The starting design was a 69-residue minibinder of three helices, set against an ABM domain-containing protein from Brevibacterium aurantiacum. All structures described here were modeled, so every effect on binding is a prediction rather than a measurement.

Target sequence: MVRRDSFDVHAKPLSAIACRSGVGVRTVGGDNVFPGTQREHSEYTWKANGGTMEETIMIIAESHAAPGRADQVRALFESVVDRTRAEDGCLRYELLQDLDNGDRIILVEEWLDQASLDAHLGADHIVTLFQEIMPLLTDSGRMTRVARLA

Starting binder: MTDEELAEEALKKFDEFLKAVADRGDNAADAFKDYQDVVDGIKDEELKKEIKKYVPIEFFRYLFDLRER

The predicted pose of the binder on its target:
Amino acid sequence: MVRRDSFDVHAKPLSAIACRSGVGVRTVGGDNVFPGTQREHSEYTWKANGGTMEETIMIIAESHAAPGRADQVRALFESVVDRTRAEDGCLRYELLQDLDNGDRIILVEEWLDQASLDAHLGADHIVTLFQEIMPLLTDSGRMTRVARLA
Amino acid sequence: MTDEELAEEALKKFDEFLKAVADRGDNAADAFKDYQDVVDGIKDEELKKEIKKYVPIEFFRYLFDLRER
Repeated sequence: MVRRDSFDVHAKPLSAIACRSGVGVRTVGGDNVFPGTQREHSEYTWKANGGTMEETIMIIAESHAAPGRADQVRALFESVVDRTRAEDGCLRYELLQDLDNGDRIILVEEWLDQASLDAHLGADHIVTLFQEIMPLLTDSGRMTRVARLA
Repeated sequence: MTDEELAEEALKKFDEFLKAVADRGDNAADAFKDYQDVVDGIKDEELKKEIKKYVPIEFFRYLFDLRER
């Protein structure tokens, strides 16, 4: 039996801890934002759970380096590109820089499915990247899920 | 502080970081550093890893939610 004295053996879910800390309400991750669940139904959620058709997840992620940090930010993103491209379900991972604003770094990503993306976000190299890069950014960034139209 | 209390504090600091990000405040980097300091005090390495894995996922989810504003 694997029990931690300070934490539940069920690895008491962090969601329970987050609830106690009073964290806000609707957290989304490509998910329950389509809350018309039973009702409004996220058509994509239904298809992902029970349909035979799978849609990839395409993301445009934008980051803004703090003044003087663009080279560090680029180096950190660059350090994970090869490992990320080798992950199961990584279909595209491209690192770009805005030529009119060198502090703005863009990632173009495509993942086979939500499970692949979730695995990526928890992978050691991404967890480490997150810890190192967040102090170097100035704003919220932006992540846009997009659909391929052509 | 116990590891459980530190974990709760770390999640509070992470929430403060998310608010700083949402407000486009210049303090987001400092807020994240405060979160890191609390996490670094946790002795249970498995708990520390679990928190660190939770944070990028929740950050991504948070940013997707923001695009709806």

The binder's F17, F32, V55, P56 and F59 gathered around F130 and M134 on a target helix, while its Q36 hydrogen-bonded to the target's Q131. Farther along the third helix, the binder's F60, L63 and F64 met M143 on a target strand. Its L11, I51 and Y54 lay against the target's L14.

Each round mutated the reference, meaning the best design so far, and was judged against it. Mutations were carried forward only when they improved on it.

The first round made F59A in the third helix, removing a ring that had rested on the target's F130 and M134. The variant was a poorer predicted binder. Alanine reached only F130, and as the binder shifted, its F64 left the target's M143. A methyl group was probably too small to fill this hydrophobic site.

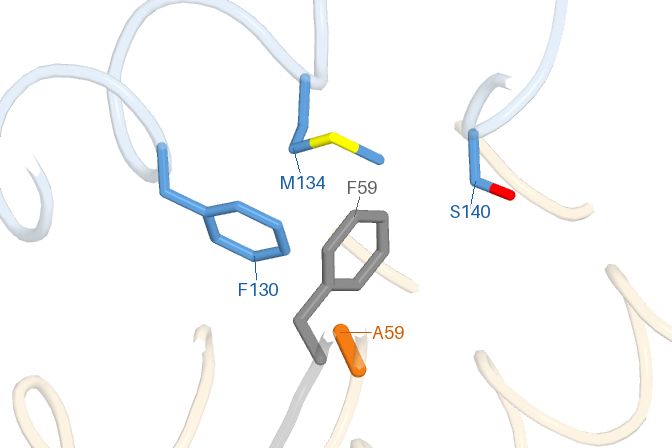
F59A beside target F130, M134 and S140, with the old side chain gray, the new one orange and target residues blue. The close-ups each come from a single predicted structure, whose polar contacts are dashed; the text goes by what most predictions agree on, which may be fewer bonds.

Next, E50F replaced a third-helix glutamate that had only grazed the target's L14. The predicted loss was large. The binder could no longer be placed reliably on the target, leaving no contacts to interpret. A bulky ring may have been hard to accommodate at this edge of the interface.

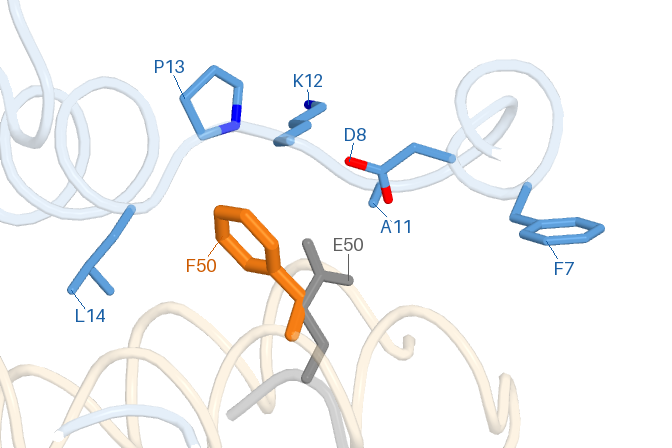
E50F with target residues including K12, P13 and L14.

The third round paired A7M, at a first-helix site with no lasting target contact, with Q36T in the second helix, where glutamine had hydrogen-bonded to the target's Q131, including its backbone. Together they were predicted to diminish binding sharply. Neither new residue held a contact. The binder shifted toward the target's P13 and I17, while its F32 and F59 lost target P135 and M134, respectively. Threonine was plausibly too short to keep the hydrogen bonds, although neither mutation was tried alone.

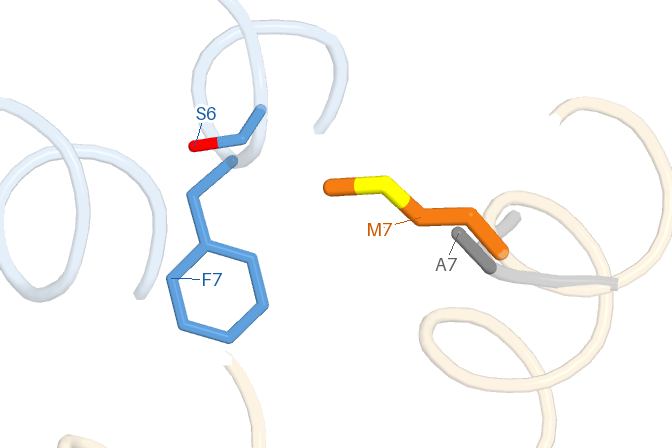
A7M with target S6 and F7, the old binder overlaid on the new pose.

V21Y enlarged a first-helix residue lying against the target's S140, and L47M accompanied it at a third-helix site with no regular partner. Predicted binding was about the same. Tyrosine settled against the target's G141 instead, and methionine remained unengaged, suggesting that this target loop had room for a ring but offered little in return.

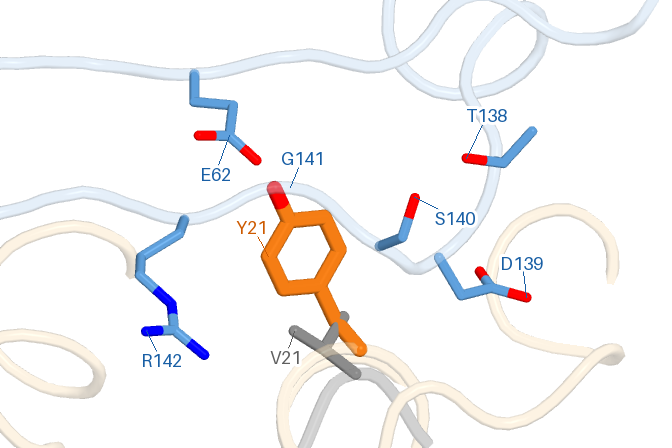
V21Y near target D139, S140, G141 and R142.

The fifth round combined E4D, at a first-helix position without steady contact, and A29V, where the second helix touched the target's P135. The pair was expected neither to help nor to hurt. Valine still met P135, apparently an adequate substitute, although the binder's Q36 gave up a hydrogen bond to target Q131.

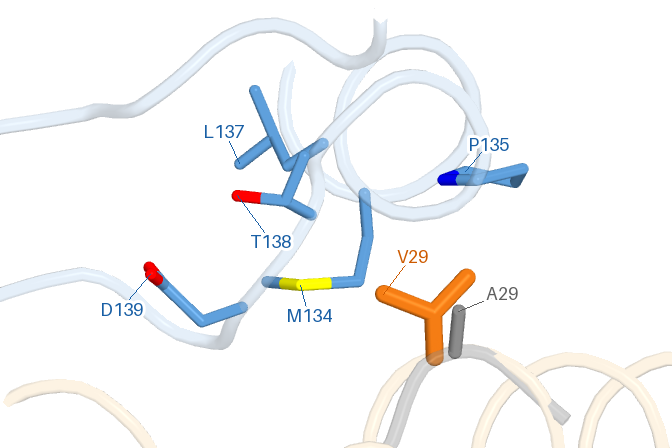
A29V near target M134 and P135, the old binder overlaid on the new pose.

K53L exchanged a third-helix lysine that had leaned on the target's G122. It was predicted to destabilize the complex. Leucine kept G122 and added the target's H10, while the binder's first helix picked up target I17, A18 and S21. These added contacts did not explain the loss.

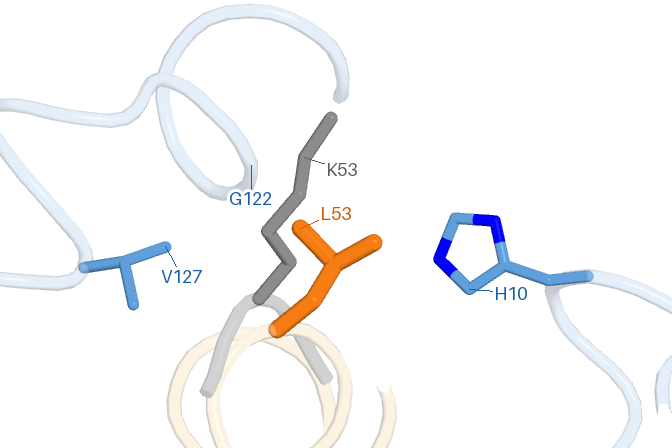
K53L with target H10, G122 and V127.

E50A and D65N removed two negative charges from the third helix, where glutamate had brushed the target's L14 and aspartate had no steady partner. Predicted binding hardly changed. Neither replacement engaged the target. Glutamate thus seemed dispensable at binder position 50, and the earlier loss there more likely came from introducing phenylalanine.

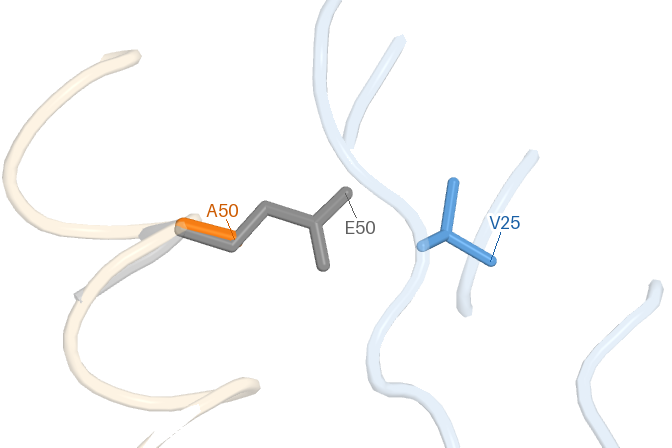
E50A with target V25, the old binder overlaid on the new pose.

In the eighth round, the peripheral E4D returned alongside F32W, at a second-helix phenylalanine nestled among the target's F130, Q131, M134 and P135. The result was a predicted loss. Tryptophan retained only M134, the binder's A29 left P135, and its Q36 lost a hydrogen bond to Q131. Since E4D had been tolerated in another pair, a poor fit of the larger ring was the likelier cause.

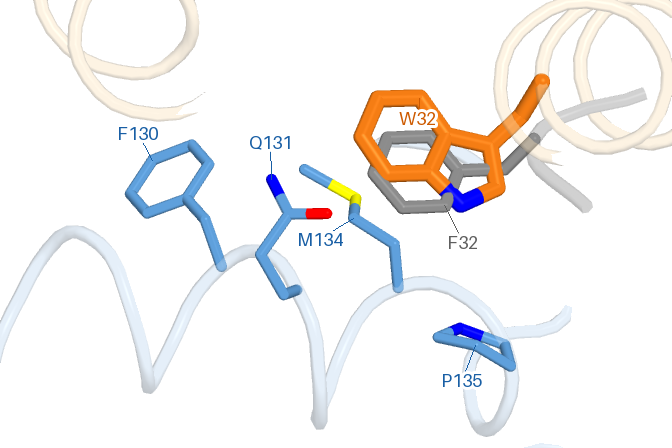
F32W among target F130, Q131, M134 and P135.

E4A alone then trimmed the first-helix glutamate, which had no persistent target contact. The predicted effect was neutral. Alanine found no partner either, consistent with a position that contributed little to recognition.

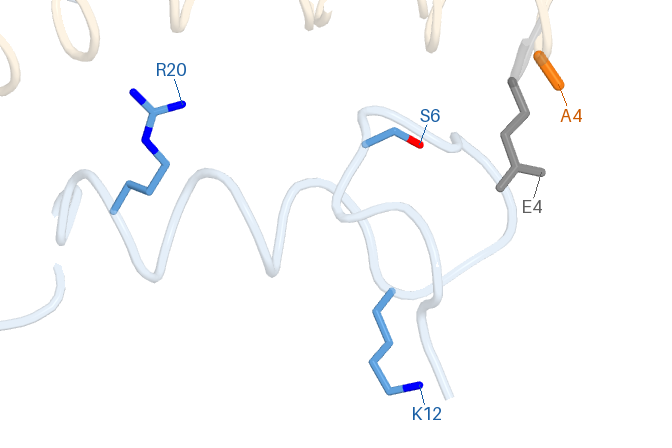
E4A with target S6, K12 and R20.

F60N put a small polar amide in place of a third-helix ring touching the target's L121 and M143. The variant was about as good a predicted binder as the reference. Asparagine kept L121 but lost M143. The binder's L63 and F64 may have covered that methionine well enough without it.

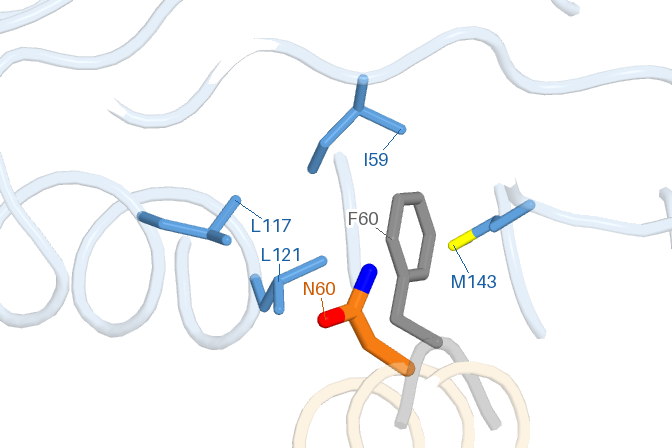
F60N near target I59, L117, L121 and M143.

The eleventh round made F64L and R67S near the end of the third helix. Phenylalanine had contacted the target's I59 and M143, whereas arginine had only skimmed its M143, T144 and R145. The pair brought a predicted gain and became the new reference. Leucine stayed on M143, serine hydrogen-bonded to that residue's backbone, and the binder's L11 reached target A18. A short hydroxyl side chain suits an exposed strand backbone, and the smaller leucine may have eased its approach, but their contributions were not separated.

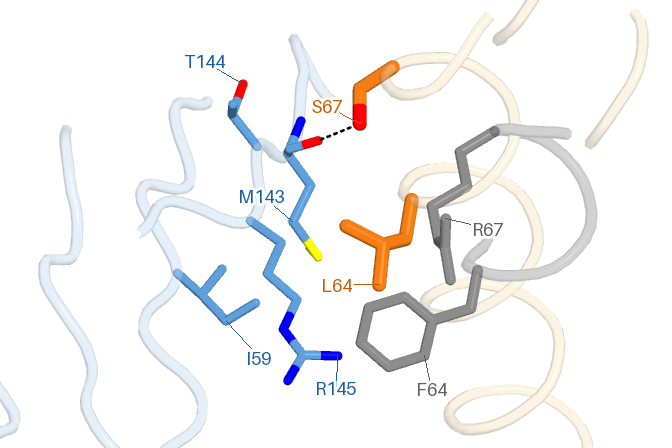
F64L and R67S with target I59, M143, T144 and R145.

On that background, V55A shortened a third-helix residue pressed against the target's F130. It was predicted to boost binding and joined the reference. Alanine still touched F130, and in the adjusted pose the binder's E58 formed a salt bridge with target R20, while its L11 left target A18. Less bulk may have let the helix settle where the opposite charges could pair.

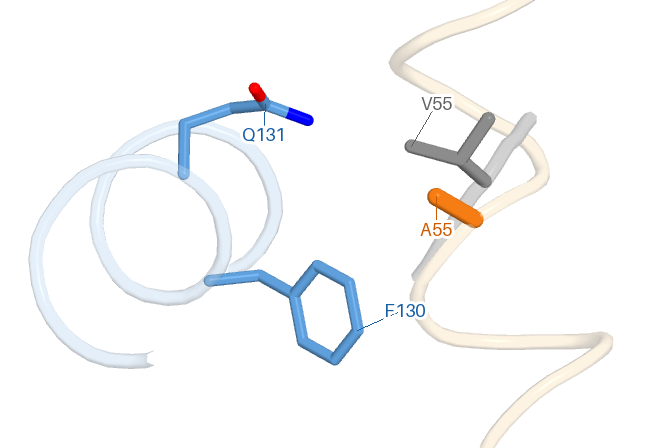
V55A beside target F130 and Q131.

F14S and E58Y followed, replacing a first-helix ring that lay on the target's F130 and the glutamate paired with target R20. They were expected to hurt binding badly. Serine merely grazed target L14, and tyrosine turned to target K12 and P13. The binder's K33, K53 and F59 also lost their respective contacts with target P135, G122 and M134. Uncovering F130, breaking the salt bridge, or both could have been responsible.

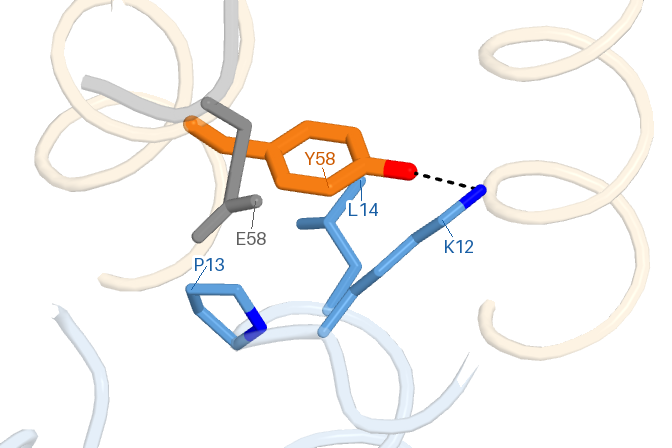
E58Y with target K12, P13 and L14, the old binder overlaid on the new pose.

F59L revisited the phenylalanine that now touched the target's F130, M134 and S140. This made a far poorer predicted binder. Leucine retained F130 and M134 but missed S140, and the salt bridge from binder E58 to target R20 disappeared. Together with the alanine result, this suggested that the site needed the size and flat shape of a ring as well as hydrophobicity.

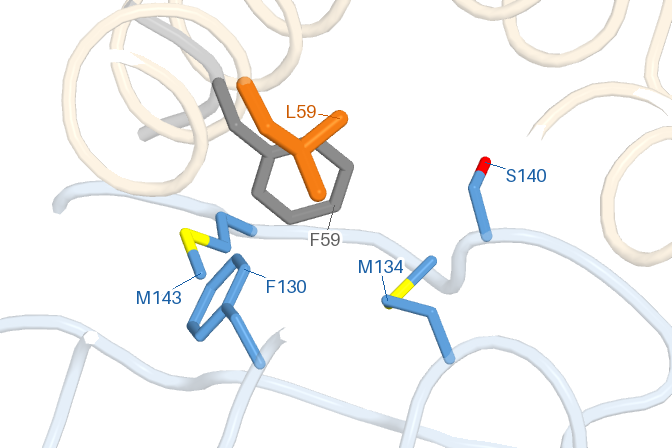
F59L among target F130, M134, S140 and M143.

The fifteenth round coupled E4K, a charge reversal at a site without steady contact, with F32Y, which added a hydroxyl to the ring touching the target's F130, Q131, M134 and P135. The pair was predicted to destabilize the complex greatly. Tyrosine lost Q131 but kept the others, and lysine stayed unengaged. Burying a hydroxyl in this largely nonpolar site may have been costly, though an effect of the reversed charge could not be excluded.

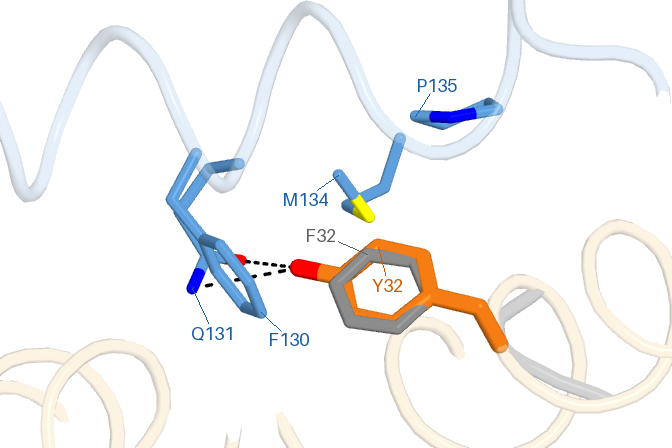
F32Y with target F130, Q131, M134 and P135, the old binder overlaid on the new pose.

E46M replaced a third-helix glutamate that had no stable contact with the target. Predicted binding stayed roughly level. Methionine made no lasting contact either. The binder's E58 lost its salt bridge to target R20, which suggested that this pairing was not essential.

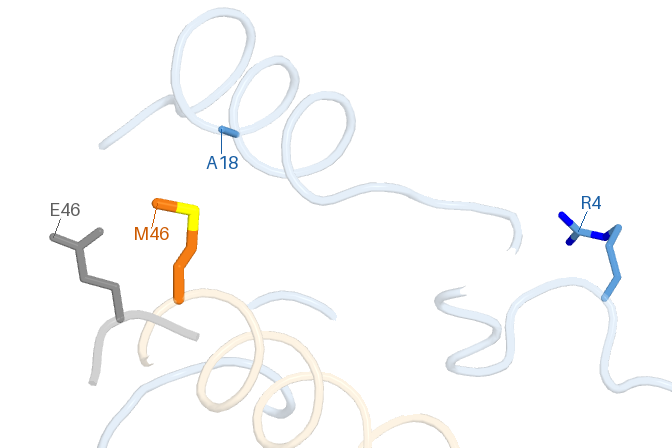
E46M with target R4 and A18.

K52Q and F59Y altered a third-helix lysine resting on the target's Q131 and the ring touching its F130, M134 and S140. There was no clear predicted gain or loss. Glutamine only brushed target V127 and Q131, while tyrosine kept F130 and M134 and traded S140 for target M143. The salt bridge to target R20 was again absent. The tolerance of tyrosine, albeit within a pair, supported an aromatic preference at binder position 59.

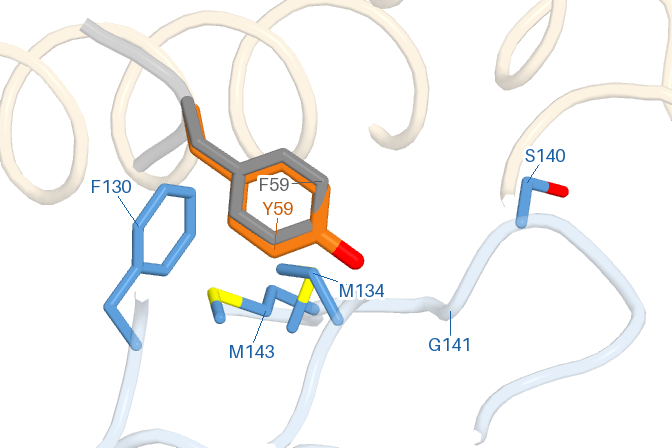
F59Y among target F130, M134, S140, G141 and M143.

The best design overall was the reference from the twelfth round, carrying F64L, R67S and V55A. It was a far better predicted binder than the start, and its interface was modeled with confidence.

Final binder: MTDEELAEEALKKFDEFLKAVADRGDNAADAFKDYQDVVDGIKDEELKKEIKKYAPIEFFRYLLDLSER

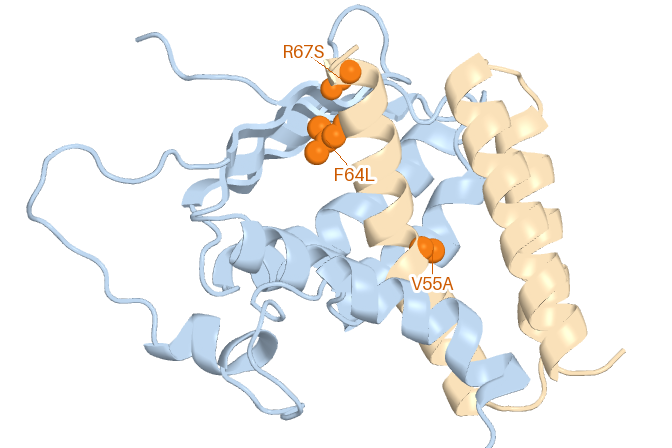
The final complex, with the target pale blue, the binder pale orange and side chains that differ from the start shown as orange spheres.

The predictions favored a closely fitted hydrophobic cluster around the target's F130 and M134. On the binder, this meant phenylalanine at 32, an aromatic ring at 59 and a small alanine at 55, with F14, F17 and P56 alongside and glutamine at 36 hydrogen-bonding to target Q131. At the target's M143, they favored leucine at binder position 64 together with a serine at 67 that reached the strand backbone. The binder's F60 and its salt bridge to target R20 appeared less critical.

The predictions argued against alanine or leucine at binder position 59, phenylalanine at 50 and leucine at 53. Less certainly, because the mutations came in pairs, they also disfavored larger rings at 32, threonine at 36, and serine at 14 combined with tyrosine at 58. On this surface, predicted binding appeared to depend more on side chains of fitting size and shape than on added hydrophobic bulk.